# Editing a nanobody against a LexA family regulator

The target is a LexA family transcriptional regulator from Enterobacterales: MGFPSPAADYTEKPISLDALCIHKPHATYFMRAGQAYLRAGIQKGATLVVDASVKPFDGSIVIVALGGEFVVKRLRLHPAPALLPLDYAGTPVPIDLDDMDENNATRIFGVMTYCVNDMRTAEFDDTPYGIDS

The starting nanobody, numbered sequentially along its chain: QVQLVESGGGLVQAGGSLRLSCAASGFTSSNNLMAWYRQAPGKEREWVAAIFERLDYIRYADSVKGRFTISRDNAKNTVYLQMNSLKPEDTAVYYCNVRLGLVAVDGDSYWGQGTQVTVSA

The predicted pose of the binder on its target:
Amino acid sequence: MGFPSPAADYTEKPISLDALCIHKPHATYFMRAGQAYLRAGIQKGATLVVDASVKPFDGSIVIVALGGEFVVKRLRLHPAPALLPLDYAGTPVPIDLDDMDENNATRIFGVMTYCVNDMRTAEFDDTPYGIDS
Amino acid sequence: QVQLVESGGGLVQAGGSLRLSCAASGFTSSNNLMAWYRQAPGKEREWVAAIFERLDYIRYADSVKGRFTISRDNAKNTVYLQMNSLKPEDTAVYYCNVRLGLVAVDGDSYWGQGTQVTVSA
Repeated sequence: MGFPSPAADYTEKPISLDALCIHKPHATYFMRAGQAYLRAGIQKGATLVVDASVKPFDGSIVIVALGGEFVVKRLRLHPAPALLPLDYAGTPVPIDLDDMDENNATRIFGVMTYCVNDMRTAEFDDTPYGIDS
Repeated sequence: QVQLVESGGGLVQAGGSLRLSCAASGFTSSNNLMAWYRQAPGKEREWVAAIFERLDYIRYADSVKGRFTISRDNAKNTVYLQMNSLKPEDTAVYYCNVRLGLVAVDGDSYWGQGTQVTVSA
């Protein structure tokens, strides 16, 4: 129906970010956003919760290992697997999800499951719609 | 303050070997991505090898696979690049790079000043 009543909140376990965000501790990593992705609601400096055990799915936000760096992309599976920029239009980059070569320089490291922004220092996209990406 | 200092470069004949070192200060954990890059005159800088031990991540560019080995000595806070079977095409300035653990998905990294490697025919 809607949110639980305030009285119901007194009977629930206290909320813990660890309990909310960490389901597979050995495969969960915390990373920091080195730039903002404001269309995706990610501010620069946000803590990114990344789960390497989650199978990437269509539309998922993924962390991709590219040789000497990790980057944020959006996965598109159709018509064929490709990586897209997260928060602007760009050319899809094909990716082979079935590549079993551990020496492949490009691979999906994990799926971003949660983002924690520090709202005290929040940046906003205050540019009128359609002008800036 | 993060500092990276490369050493071990020099002149070597084709087929020879060199071992580069990158001494790091300002951080001490293995919770970081360290990499070697190289840049030849008139060319774009290219990635060579990377190591991130906490993530079991060790990778090489195709041009150096089987010839170069990246390794790390955490007690000395130093990263190495063992370069075997060197070719004239490996001639470049080699740079060490680090991205700290929780820092910089798509963010800032730190660079050394580089060390020259010259491979004569």

All structures and outcomes here come from computational prediction of the binding interface, not from measurement.

## L33E, F52K and D106Y

Binder L33 in CDR1 rests against target G68, E69 and F70, and F52 in CDR2 also meets F70. In CDR3, D106 hydrogen-bonds to target Y37 and the backbone of F70 and V72. The model predicts greatly impaired binding relative to the starting design, which remains the reference. The mutant has no reliable pose, and no single edit can be blamed.

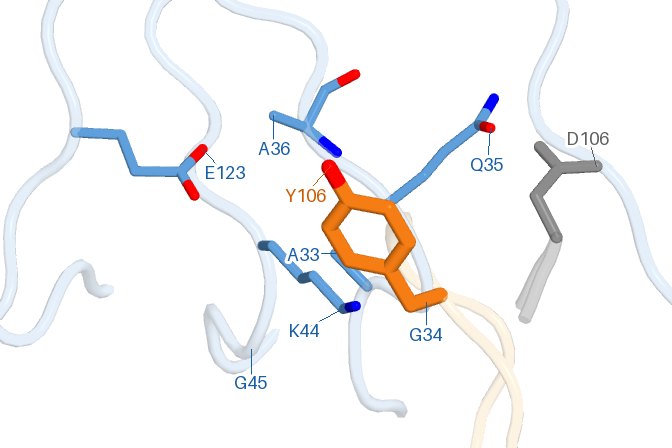
D106Y overlaid on the reference pose, with the old side chain gray, the new one orange, and target residues including G34 and Q35 blue. Only one of the repeated predictions is pictured each time, with dashes for its possible hydrogen bonds; the text goes by what most predictions agree on, which may be fewer bonds.

## A50Y

Binder A50 in CDR2 only grazes target G67 and G68. The predicted affinity with tyrosine trails far behind that of the reference. Its placement is uncertain, but the ring probably lacks room against this glycine turn.

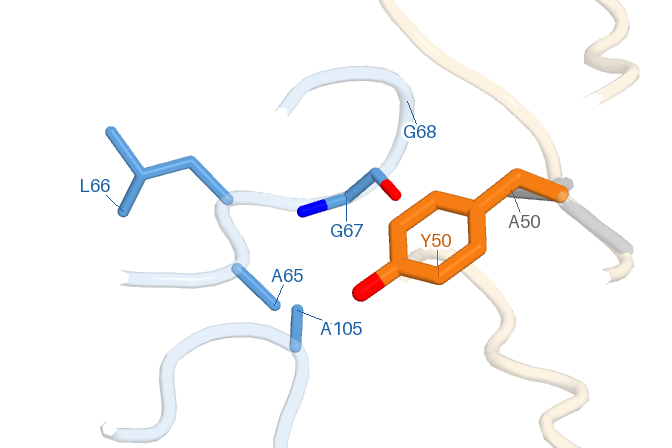
A50Y overlaid on the reference pose, with target A65, G67 and G68.

## L33Y

This edit alone replaces the binder leucine lying against target G68, E69 and F70. It is expected to make the binder far inferior to the reference. No dependable pose emerges; a larger, stiffer side chain may fit poorly beside the turn.

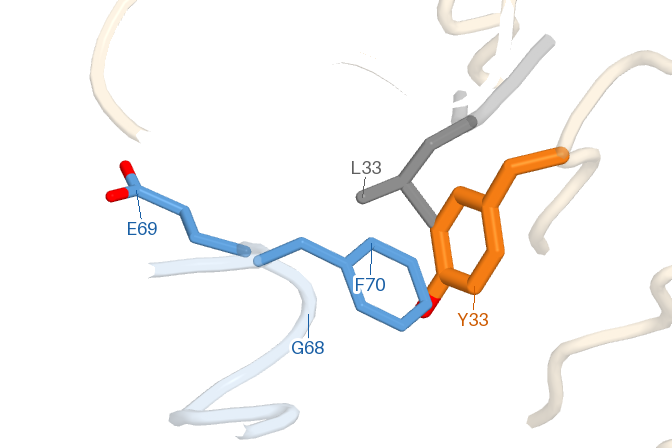
L33Y with target G68, E69 and F70.

## L33G, L102G and V103R

Binder L33 loses its side chain at that turn. In CDR3, L102 contacts target F30 and pairs with the backbone of target R32, which binder V103 brushes. The combination is modelled as affinity-reducing. The new contacts are unresolved, though two glycines plausibly sacrifice packing and loosen the loops.

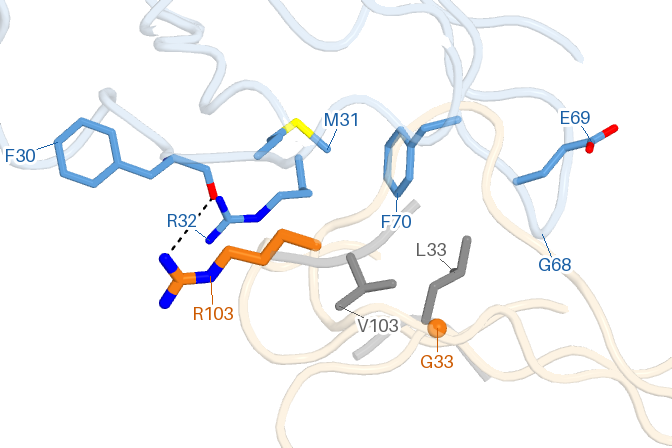
V103R and L33G with target F30 to R32 and G68 to F70.

## L33T, R99Y and D106E

Binder L33 and D106, both touching target F70, change along with CDR3 residue R99, which forms a salt bridge with target E69. With these edits, the complex is predicted to be much less stable. The pose is uncertain. Tyrosine cannot keep the salt bridge, but either other edit could also contribute.

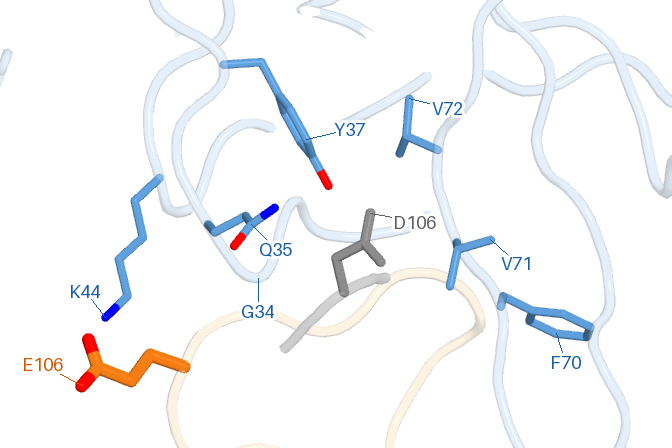
D106E overlaid on the reference pose, with target Q35, Y37 and F70 to V72.

## L102E, V103A and A104I

Binder L102 and A104 both make backbone hydrogen bonds with target R32, while V103 between them scarcely reaches it. The model predicts improved binding, and this mutant becomes the reference.

Binder A103 now pairs with the R32 backbone and contacts target M31, while binder E102 largely disengages. Binder I104 meets target G34, and binder V105 gains target L48. The loop appears to settle better along the target strand, although the edits' separate contributions are unknown.

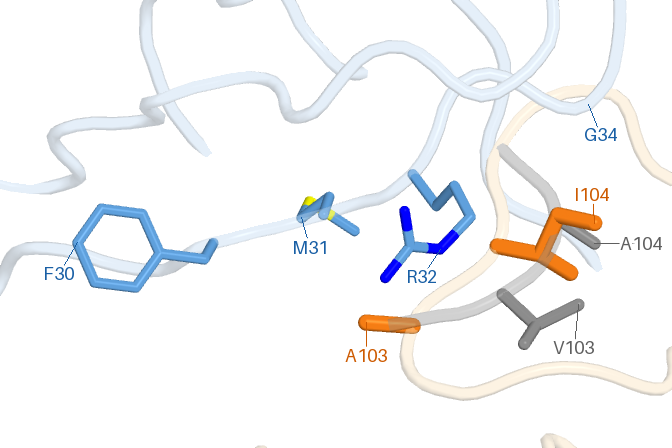
A104I and V103A with target F30, M31, R32 and G34.

## D106Y

Binder D106 nestles against target Q35, Y37 and V71, hydrogen-bonding to Y37 and the backbone of F70 and V72. The computed affinity with tyrosine falls far below that of the reference. No trustworthy pose results. The ring likely crowds this site and cannot reproduce the aspartate's polar contacts.

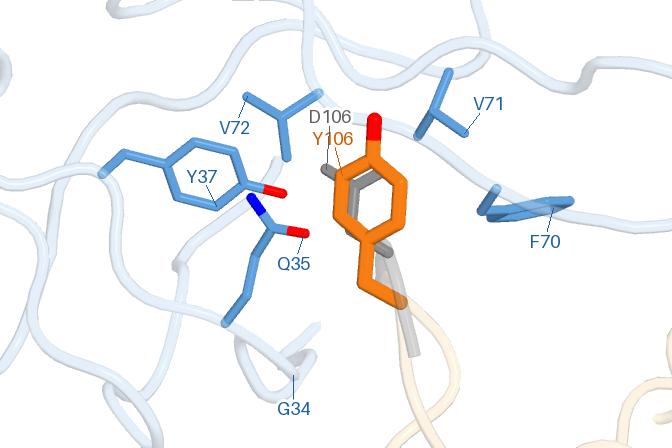
D106Y with target Q35, Y37 and F70 to V72.

## A103W, V105Y, D106L and G107T

Binder A103 touches target M31, and V105 sits among target M31, L48, I63 and F70 to V72. Binder D106 bonds to target Y37, and G107 skims target G34. These edits are expected to leave the binder far inferior to the reference. Its position is unresolved, but four bulkier residues may overfill a closely fitted segment.

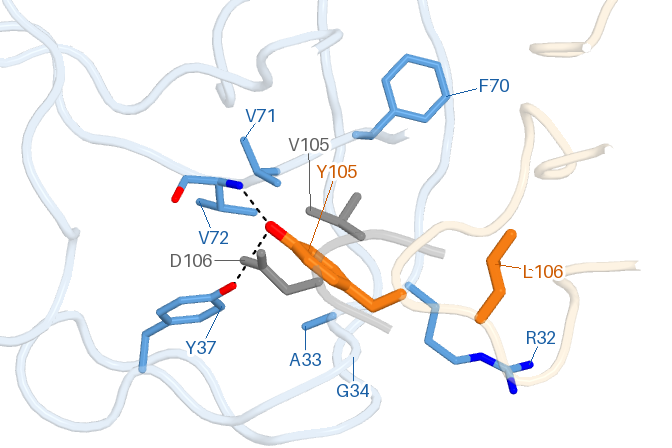
V105Y and D106L with target R32, G34, Y37 and F70 to V72.

## L33Y, R99K, A103D and I104V

Binder L33 and R99 both contact target E69, while binder A103 and I104 touch target M31 and G34, respectively. Together the edits are predicted to reduce affinity.

Binder Y33 is accommodated here, hydrogen-bonding to the backbone of target G68, and K99 keeps the salt bridge. However, binder D103 loses target M31, V104 makes only glancing contact, and V105 loses target L48 and I63. Binder Y57 also drops its bond to target G67. Poorer hydrophobic packing may outweigh the new bond.

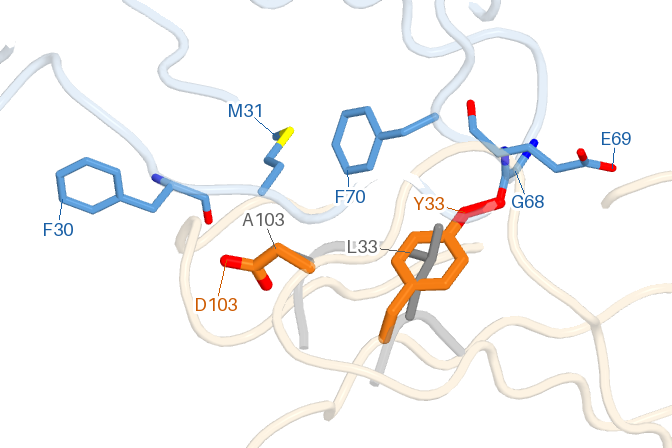
L33Y and A103D with target F30, M31 and G68 to F70.

## Y57F, N97Y, R99K and D106T

Binder Y57 in CDR2 bonds to the backbone of target G67, and N97 in CDR3 grazes target G68. Binder R99 pairs with target E69, and D106 bonds to target Y37, F70 and V72. The edited complex is expected to be far less stable.

Binder Y97 gains a hydrogen bond to E69 and K99 retains the salt bridge, but F57 lacks its predecessor's bond and T106 loses all of the aspartate's. Branched threonine may disturb backbone pairing, though it is not tested alone.

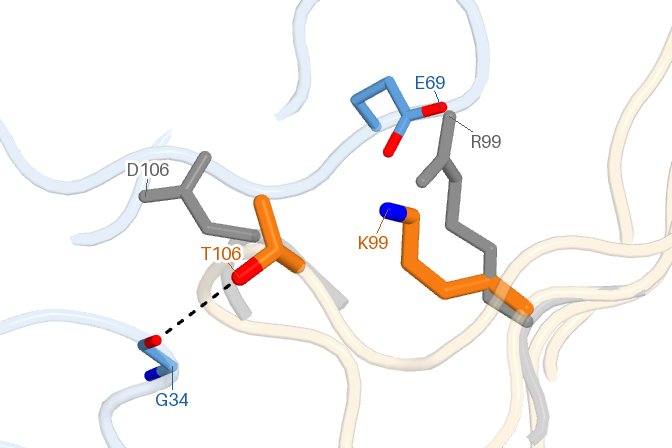
D106T and R99K with target G34 and E69, the reference binder overlaid on the new pose.

## A35H

Binder A35 in CDR1 lies just within reach of target G68. The model predicts severely impaired binding with histidine. The pose is unreliable; as at binder position 50, there is probably little space for a ring.

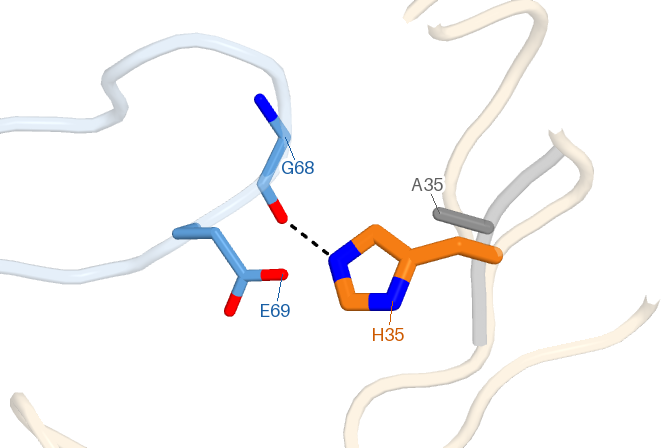
A35H with target G68 and E69.

## L33E, R54K, Y57M and D106G

Binder L33 lies against target G68 to F70, while R54 in CDR2 has no persistent partner. Binder Y57 contacts target A65, G67 and F70, and D106 holds its bonds around target Y37. The predicted affinity exceeds that of the reference, so all four edits carry forward.

Binder M57 lies against target F70 and F109, and G106 keeps the backbone pairing with F70. Binder E33 only brushes F70, and K54 stays free. Elsewhere, binder A50 and F52 meet target G68, while R59 gains target A65 and escapes the like charge of target R107. Closer seating and less repulsion may explain the gain, which cannot be assigned to one edit.

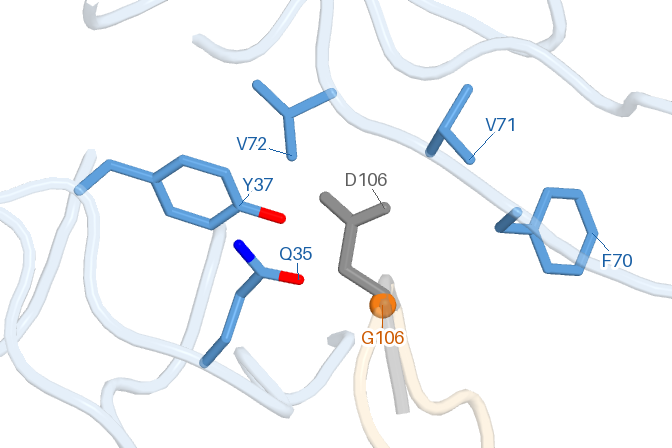
D106G with target Q35, Y37 and F70 to V72.

## A103W

Binder A103 touches target M31 and pairs with the backbone of target R32. Tryptophan is expected to make the binder far inferior to the reference. Yet it keeps both interactions and adds target Y29 and F30, so the contacts do not explain the loss.

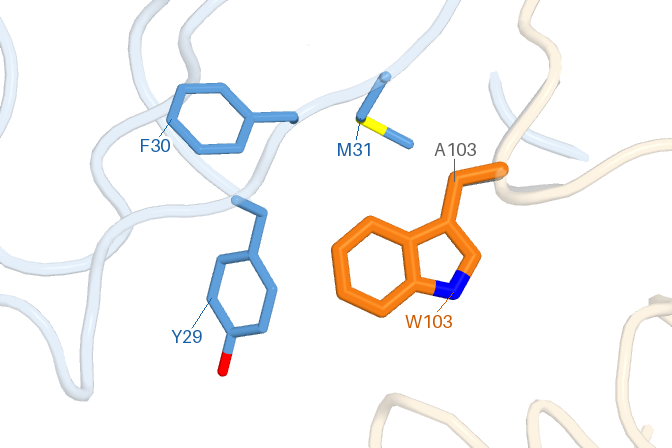
A103W with target Y29, F30 and M31.

## G101P

Binder G101 in CDR3 makes no lasting contact with the target. Proline is modelled as affinity-enhancing, and this mutant becomes the reference.

The proline barely reaches target R32. Binder K65 gains a hydrogen bond to target N104, while binder I104 and V105 gain packing against target F70 and R32, respectively. Binder A50 and F52 lose target G68, and A103 loses target M31. The benefit is probably indirect, with proline restricting the loop to a suitable shape.

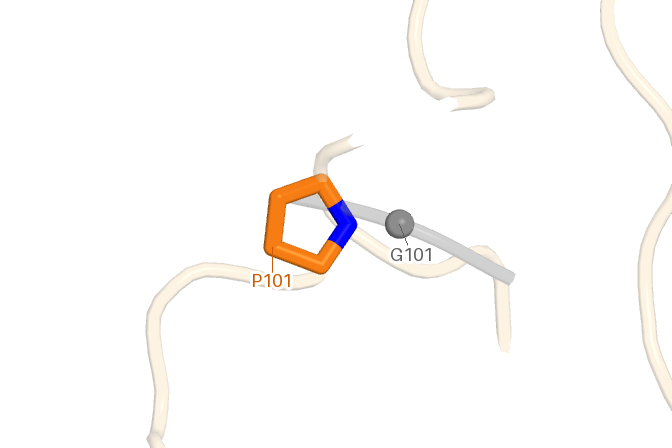
G101P, with no target residue near enough to draw.

## R59G, P101S, I104L and G106K

Binder R59 in CDR2 contacts target A65 and bonds to the backbone of target G67 and A105. Binder P101 grazes target R32, I104 touches target F70, and the G106 backbone bonds to target Q35 and F70. With these edits, the complex is predicted to be much less stable. No reliable pose remains; lost arginine bonds, a looser loop and crowding by lysine are all plausible causes.

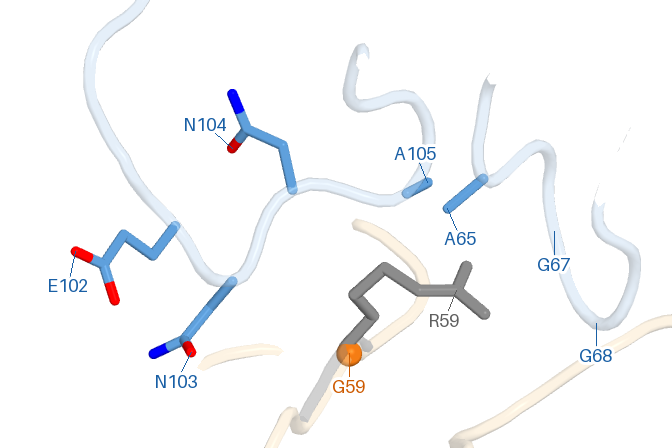
R59G overlaid on the reference pose, with target A65, G67 and E102 to A105.

## What this target wants from a binder

The best design carries L33E, R54K, Y57M, G101P, L102E, V103A, A104I and D106G, and is predicted to bind far better than the start, with a confidently modelled interface: QVQLVESGGGLVQAGGSLRLSCAASGFTSSNNEMAWYRQAPGKEREWVAAIFEKLDMIRYADSVKGRFTISRDNAKNTVYLQMNSLKPEDTAVYYCNVRLPEAIVGGDSYWGQGTQVTVSA

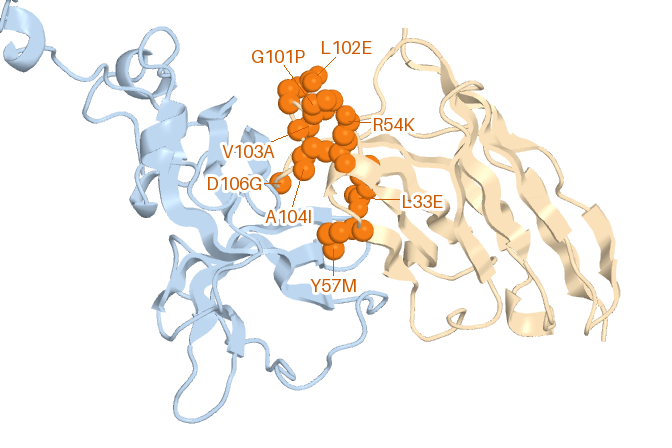
The final complex, with the target pale blue, the binder pale orange and side chains that differ from the start as orange spheres.

The predictions favor hydrophobic cover for target F70, supplied by binder F52, L55, M57 and I104, with binder W47 against target G67 and G68. Binder R59 and K65 add long, basic side chains that hydrogen-bond to target loops.

They also favor a CDR3 that pairs backbone to backbone with the target. Compact, hydrophobic V105 bonds to target R32 and G34 while packing among M31, L48 and V71, and binder G106 pairs with target F70. Proline at binder position 101 and alanine at 103 suit this arrangement.

The main thing the predictions disfavor is misplaced bulk. Tyrosine at binder position 33, 50 or 106, histidine at 35 and tryptophan at 103 each sharply weaken modelled binding when introduced alone, even where the larger residue touches more of the target.